# Reading a minibinder interface on a DUF433 protein

The surface covered by this binder was part helix and part loop. The helices offered a histidine, a methionine and several acidic side chains, while the neighbouring loops mixed arginines with nonpolar and aromatic residues. It belonged to a DUF433 domain-containing protein from Rubidibacter lacunae KORDI 51-2.

Target sequence: MVTAKAKGFESRAYPDYANWRAGLTEDPSIMGGEPVFPNSRLTAYHIGSMLDRSPDAATEAEILEDYPFLSEQDLRFAQVYARSNPRA

Starting minibinder: MSEKDRIFERIFRLAEEELRGSGKLRRIKAAMRELWDYLWSEDRELAEEVFKEAIEDVFREHKDPTPADFIESAFEAERKIREKRRRRQ

This is the structural model for those sequences.
């Protein structure tokens, strides 16, 4: 098994949104400063906004299949992030 | 359509042909477009170089790549290309 996987990503249970949020990487030189999951270019906004996209919202199951290193908690907190930080 | 968008579509068309009939194409393309927009705004040549290498690598390494595989391949390509440029300068 030599499939590359995201190093530094591990499923975690966070007590609340603030603790989850603090675990994301924010660096002005990465994705314009958007919060990303560690060791990646995957933004929290991208994940969270897919859950609310109309009319073609992705399901949690589809996202977990596409990004197996994410947890259900990651999805729900990313959704909170995206709702609190709309683009436009 | 902007030049940024036209070039993205041209480069990504190679991946679209390989993903033909895949249920994952739309989500892969959306994730890659977000990365493209940020890389392009920083350095157009970097964006093109990273994406061409990432697309080539992901299909070499995976028979049925996922969005995660694409993002990881792009991340690795970006790191390698930036390191190579830093050593030259």
């Amino acid at each position: 098994m030599v499939t590359a996987k995201a190093k530094g990503f591990e499923s975690r249970a966070y007590p609340d949104y603030a603790n989850w949020r603090a675990g994301l990487t924010e660096d002005p030189s990465i994705m314009g400063g958007e919060p990303v999951f560690p060791n990646s270019r995957l933004t929290a906004y991208h994940i969270g906004s897919m859950l609310d996209r109309s009319p073609d919202a992705a399901t949690e199951a589809e996202i977990l299949e596409d990004y197996p290193f994410l947890s259900e908690q990651d999805l729900r907190f990313a959704q909170v992030y995206a709702r609190s930080n709309p683009r436009a | 359509m902007s030049e940024k968008d036209r070039i993205f579509e041209r480069i990504f068309r190679l991946a679209e042909e390989e993903l033909r009939g895949s249920g994952k194409l739309r989500r892969i393309k959306a994730a890659m477009r977000e990365l493209w927009d940020y890389l392009w705004s920083e350095d157009r040549e970097l964006a093109e170089e990273v994406f061409k290498e990432a697309i080539e690598d992901v299909f070499r390494e995976h028979k049925d790549p996922t969005p995660a595989d694409f993002i990881e391949s792009a991340f690795e390509a970006e790191r390698k290309i930036r390191e190579k440029r830093r050593r030259r300068q």

The 89-residue binder met this surface with helices 2 and 4, and all mutations below are in the binder. Every structure and verdict on binding here was computed, and none was measured.

## 1. A30V and E34Q

A30V and E34Q, both in helix 2, underperformed the starting design in silico. Binder E34 had formed a hydrogen bond with target T43 and a salt bridge with target R87, while A30 only grazed target H46. Glutamine lacks the charge for that bridge, but the variant had no reliable pose in which to check this explanation.

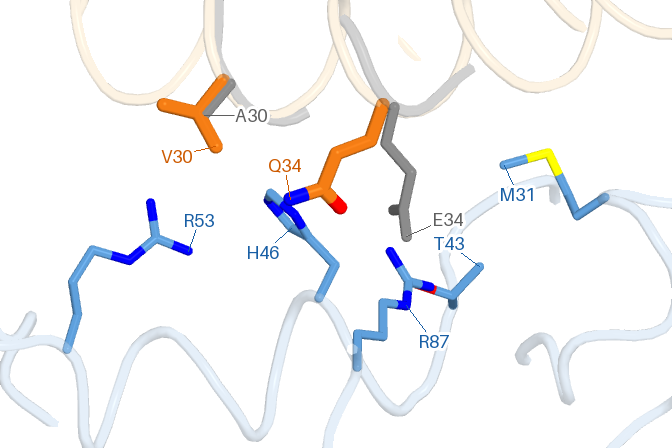
E34Q and A30V overlaid on the earlier pose near target T43, H46 and R87, with old side chains gray, new ones orange and target residues blue. The close-ups each come from a single predicted structure, whose polar contacts are dashed; the text goes by what most predictions agree on, which may be fewer bonds.

## 2. E72Y and E78K

With E72Y and E78K in helix 4, predicted affinity was far lower than at the start. E72 had rested against target A4, and E78 had paired with target R41. No dependable pose emerged, though a lysine facing that arginine would plausibly turn attraction into repulsion.

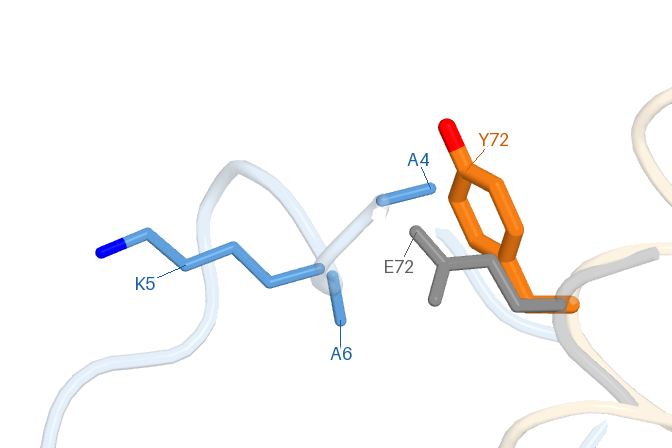
E72Y overlaid on the earlier pose beside target A4, K5 and A6.

## 3. A68L and E72Y

The helix 4 pair A68L and E72Y was inferior to the start by the score. A68 had nestled against target Y67 and F69, making a backbone-to-backbone hydrogen bond with target D66. Leucine may crowd so close an approach, but the binder's placement was uncertain, and the tyrosine could also be responsible.

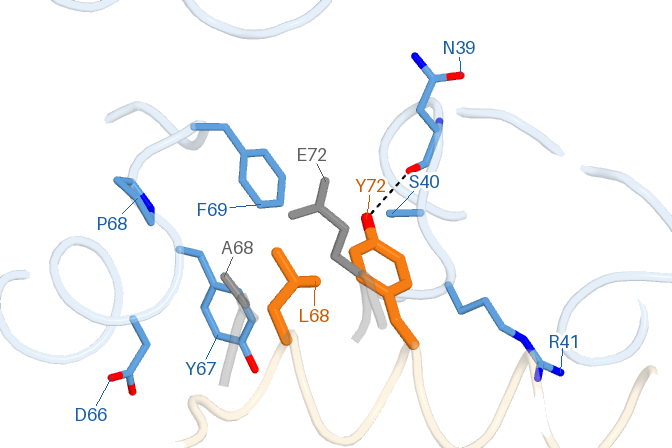
A68L and E72Y with target D66, Y67 and F69.

## 4. E34Y and E78Q

E34Y and E78Q underperformed the start by a wide margin in silico. They removed an acid from each contacting helix, and with them the partners for target R87 and R41. That loss is a reasonable explanation, although the new contacts could not be modelled with confidence.

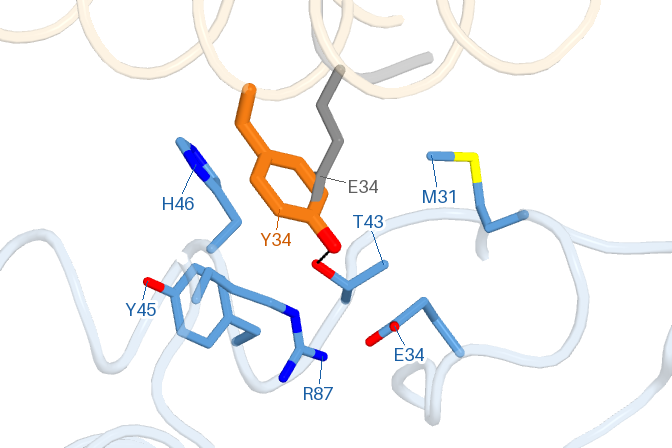
E34Y near target M31, T43, H46 and R87.

## 5. K52E and F75Y

K52E and F75Y raised predicted affinity, and both were carried into the new running best. In helix 4, F75 had lain against target N39 and R41; tyrosine kept these and added S40, its hydroxyl perhaps suiting this polar loop. Position 52, in helix 3, had no persistent target contact either way, though its charge reversal may have contributed indirectly.

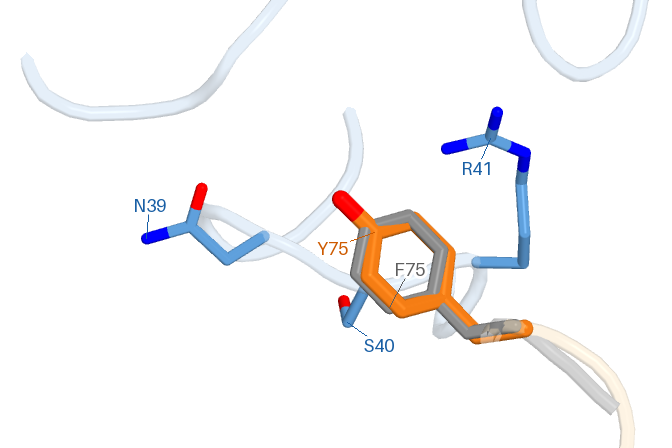
F75Y beside target N39, S40 and R41.

## 6. W36F and I71M

Adding W36F and I71M gave a variant inferior to the running best by the score. Methionine in helix 4 settled against target R41 and L42, which isoleucine had only brushed. Despite gains elsewhere, binder A31, L35 and Y75 lost contact with target H46, R41 and N39, respectively. Position 36 made no steady target contact, so shrinking it may have disturbed how helix 2 was supported.

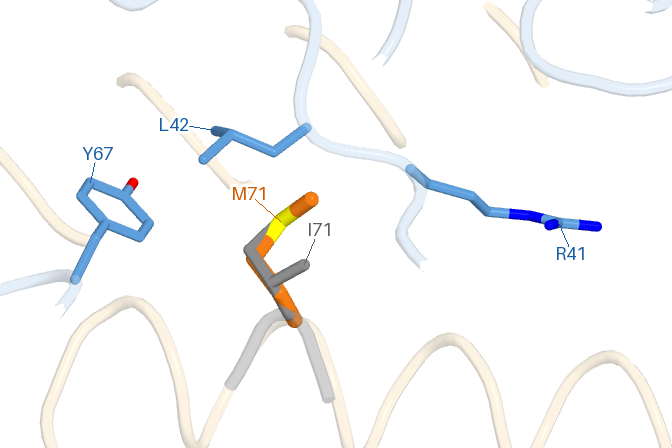
I71M with target R41, L42 and Y67.

## 7. R27Q and I71L

R27Q and I71L left predicted affinity essentially unchanged and were not kept. In helix 2, glutamine gave up the salt bridge from R27 to target D66, while leucine at 71 made firmer contact with target L42. Either the effects cancelled or neither mattered much in this design.

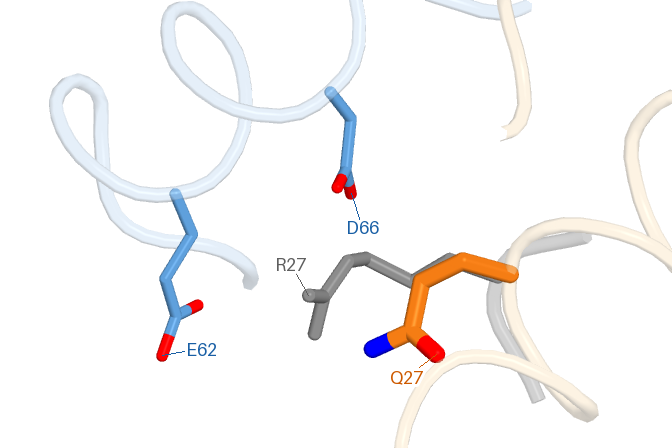
R27Q near target E62 and D66.

## 8. I71M and Y75M

Together, I71M and Y75M greatly outperformed the running best in silico and were carried forward. M71 lay against target S40, R41, L42 and F69, while M75 kept S40 and R41 but released N39. Helix 2 gained contacts too: binder R27 with target E62, A30 with M50, and E34 with H46.

Two flexible, nonpolar side chains may fit this loop better than a branched one and a ring. Because I71M also appeared in variant 6, which underperformed, its value may depend on its companions.

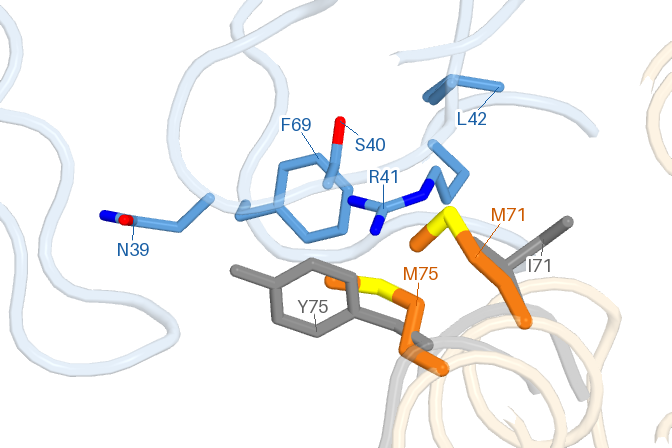
Y75M and I71M against target N39, S40, R41, L42 and F69.

## 9. Y38L and A68D

Predicted affinity fell sharply below the new running best with Y38L and A68D. In helix 2, Y38 had covered target M31, G32 and E34 and hydrogen-bonded to R87; leucine, shorter and without a hydroxyl, retained only M31. D68 lost the backbone hydrogen bond to target D66, possibly because the two acids repelled. Binder L35 and M71 also left target R41.

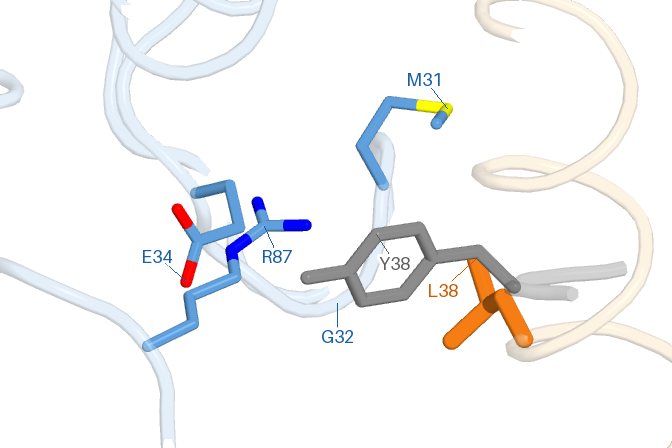
Y38L with target M31, G32, E34 and R87.

## 10. E34D and E72A

By the score, E34D with E72A was far inferior to the running best. Aspartate kept the charge of binder E34 but lost its bonds to target T43 and R87, suggesting that reach matters too. Binder R27 and A30 also slipped off target M50. Position 72 had no steady target contact before or after, though an indirect effect remains possible.

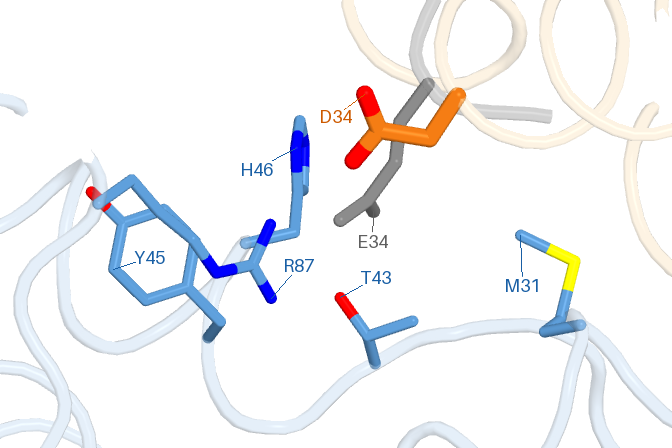
E34D near target M31, T43, H46 and R87.

## 11. A30R and E78N

A30R and E78N performed on a par with the running best in silico and were not adopted. Where alanine had touched only target M50, arginine formed salt bridges with target D56 and E62 and a hydrogen bond to the A57 backbone. However, the pose shifted, N78 lost the bridge to target R41, and binder R27 lost its bridge to target E62. Gains and losses may have balanced.

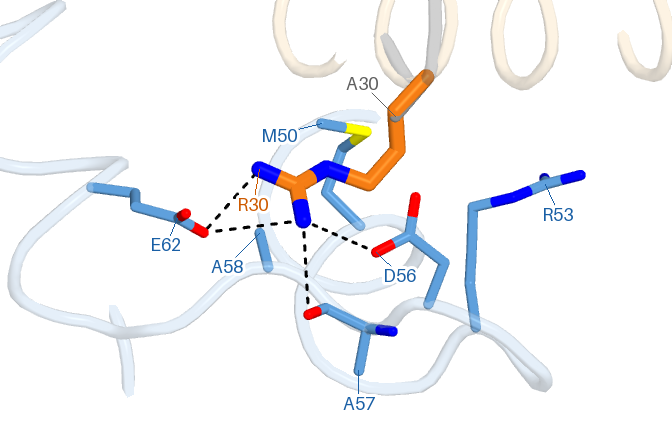
A30R near target M50, D56, A57 and E62, with the old binder overlaid on the new pose.

## 12. K24D and R27V

For K24D and R27V, predicted affinity was much lower than for the running best. R27 had stretched across target M50 and bridged to both E62 and D66, which short, uncharged valine cannot do. The loop residue K24 had skimmed target D66, so an acid there might add repulsion. Without a credible pose, both explanations remain inferences.

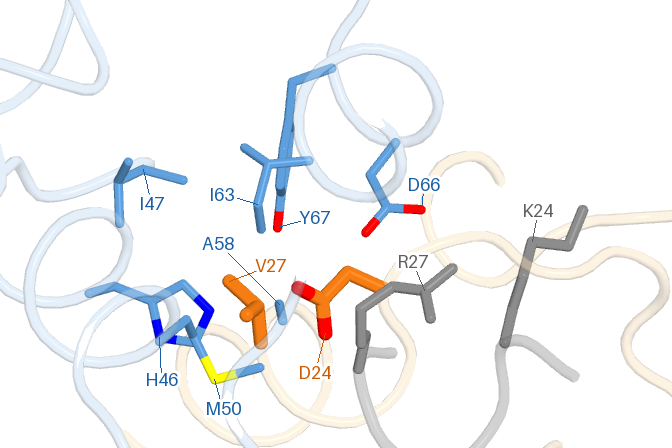
R27V and K24D overlaid on the earlier pose near target M50, D66 and Y67.

## 13. R27V and A31E

R27V paired with A31E was greatly inferior to the running best by the score, and its pose was unresolved. Besides removing the arginine, it put a longer, charged residue where A31 in helix 2 had sat against target H46. R27V was shared with variant 12, which casts suspicion on it without isolating it.

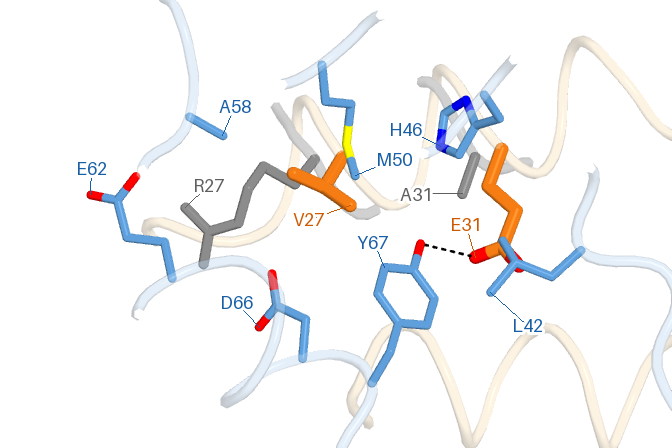
R27V and A31E near target H46, M50, E62 and D66.

## 14. R27Y and M71Y

R27Y and M71Y heavily underperformed the running best in silico, again with no trustworthy pose. Tyrosine cannot form salt bridges with target E62 and D66, and its rigid ring may not fit where M71 met target L42 and F69. Since R27Q was tolerated earlier, lost charge alone may not explain these results at position 27.

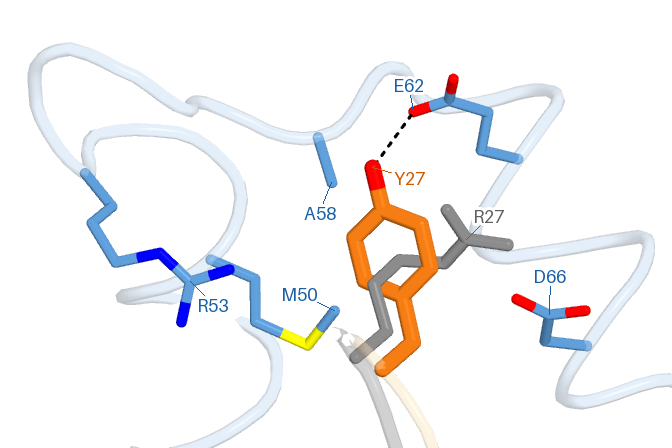
R27Y near target M50, E62 and D66.

## 15. R26Y and L35M

The helix 2 mutations R26Y and L35M tied with the running best by the score, so it stayed in place. Tyrosine traded the arginine's hydrogen bond to the target D56 backbone for contact with target M50. Methionine preserved leucine's contacts with target M31 and R41, suggesting some latitude at both positions.

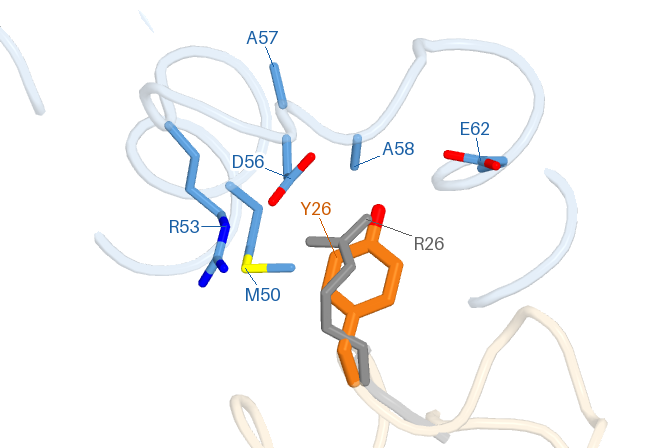
R26Y near target M50 and D56.

## 16. E72K and E78S

Predicted affinity was lower than the running best's with E72K and E78S. Serine abandoned the salt bridge to target R41, and binder A30 lost contact with target M50. Position 72 still made no lasting contact, so the missing bridge is the more direct explanation, although lysine's charge could have contributed.

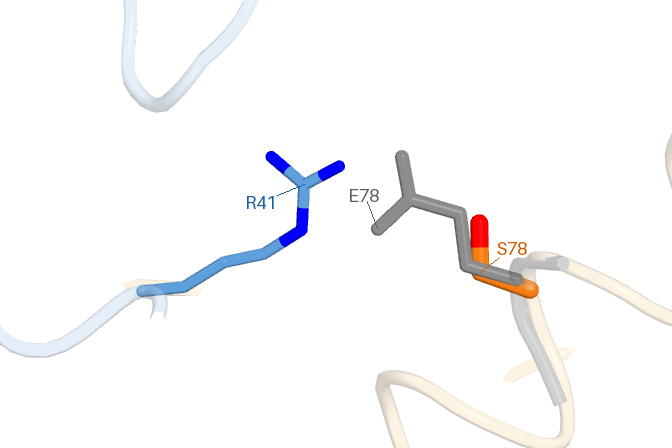
E78S beside target R41.

## What this target wants

The best design overall was variant 8, carrying K52E, I71M and F75M relative to the start. Its predicted affinity was far higher, and its interface was modelled with confidence.

Final sequence: MSEKDRIFERIFRLAEEELRGSGKLRRIKAAMRELWDYLWSEDRELAEEVFEEAIEDVFREHKDPTPADFMESAMEAERKIREKRRRRQ

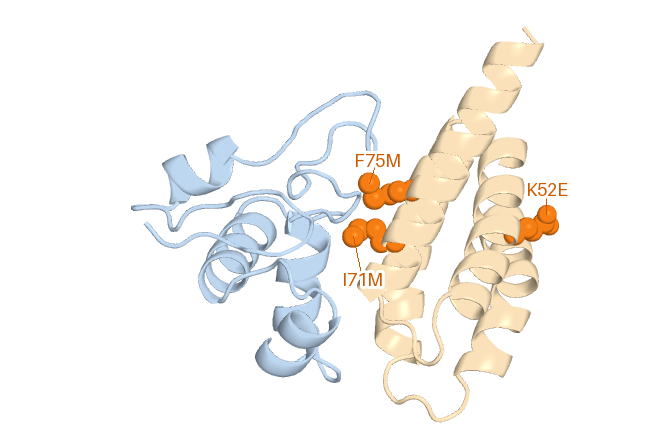
The final complex, with the target pale blue, the binder pale orange and side chains that differ from the start as orange spheres.

On binder helix 2, the predictions favored arginine at 27 for target E62 and D66, a full-length glutamate at 34 for target T43 and R87, and tyrosine at 38 over target M31 and G32. Positions 26, 30 and 35 appeared more accommodating.

On helix 4, they favored methionines at 71 and 75 together along the target loop from S40 to L42, and a small residue at 68 where the backbones met. Glutamate at 78 suited target R41, and its loss was tolerated only alongside A30R.

They argued against valine or tyrosine at 27, shortening or neutralizing binder E34, bulk or negative charge at 31 and 68, and lysine facing target R41. Every variant that changed E72 also underperformed, for reasons its contacts did not reveal. Because all mutations came in pairs, these preferences remain inferences about individual positions.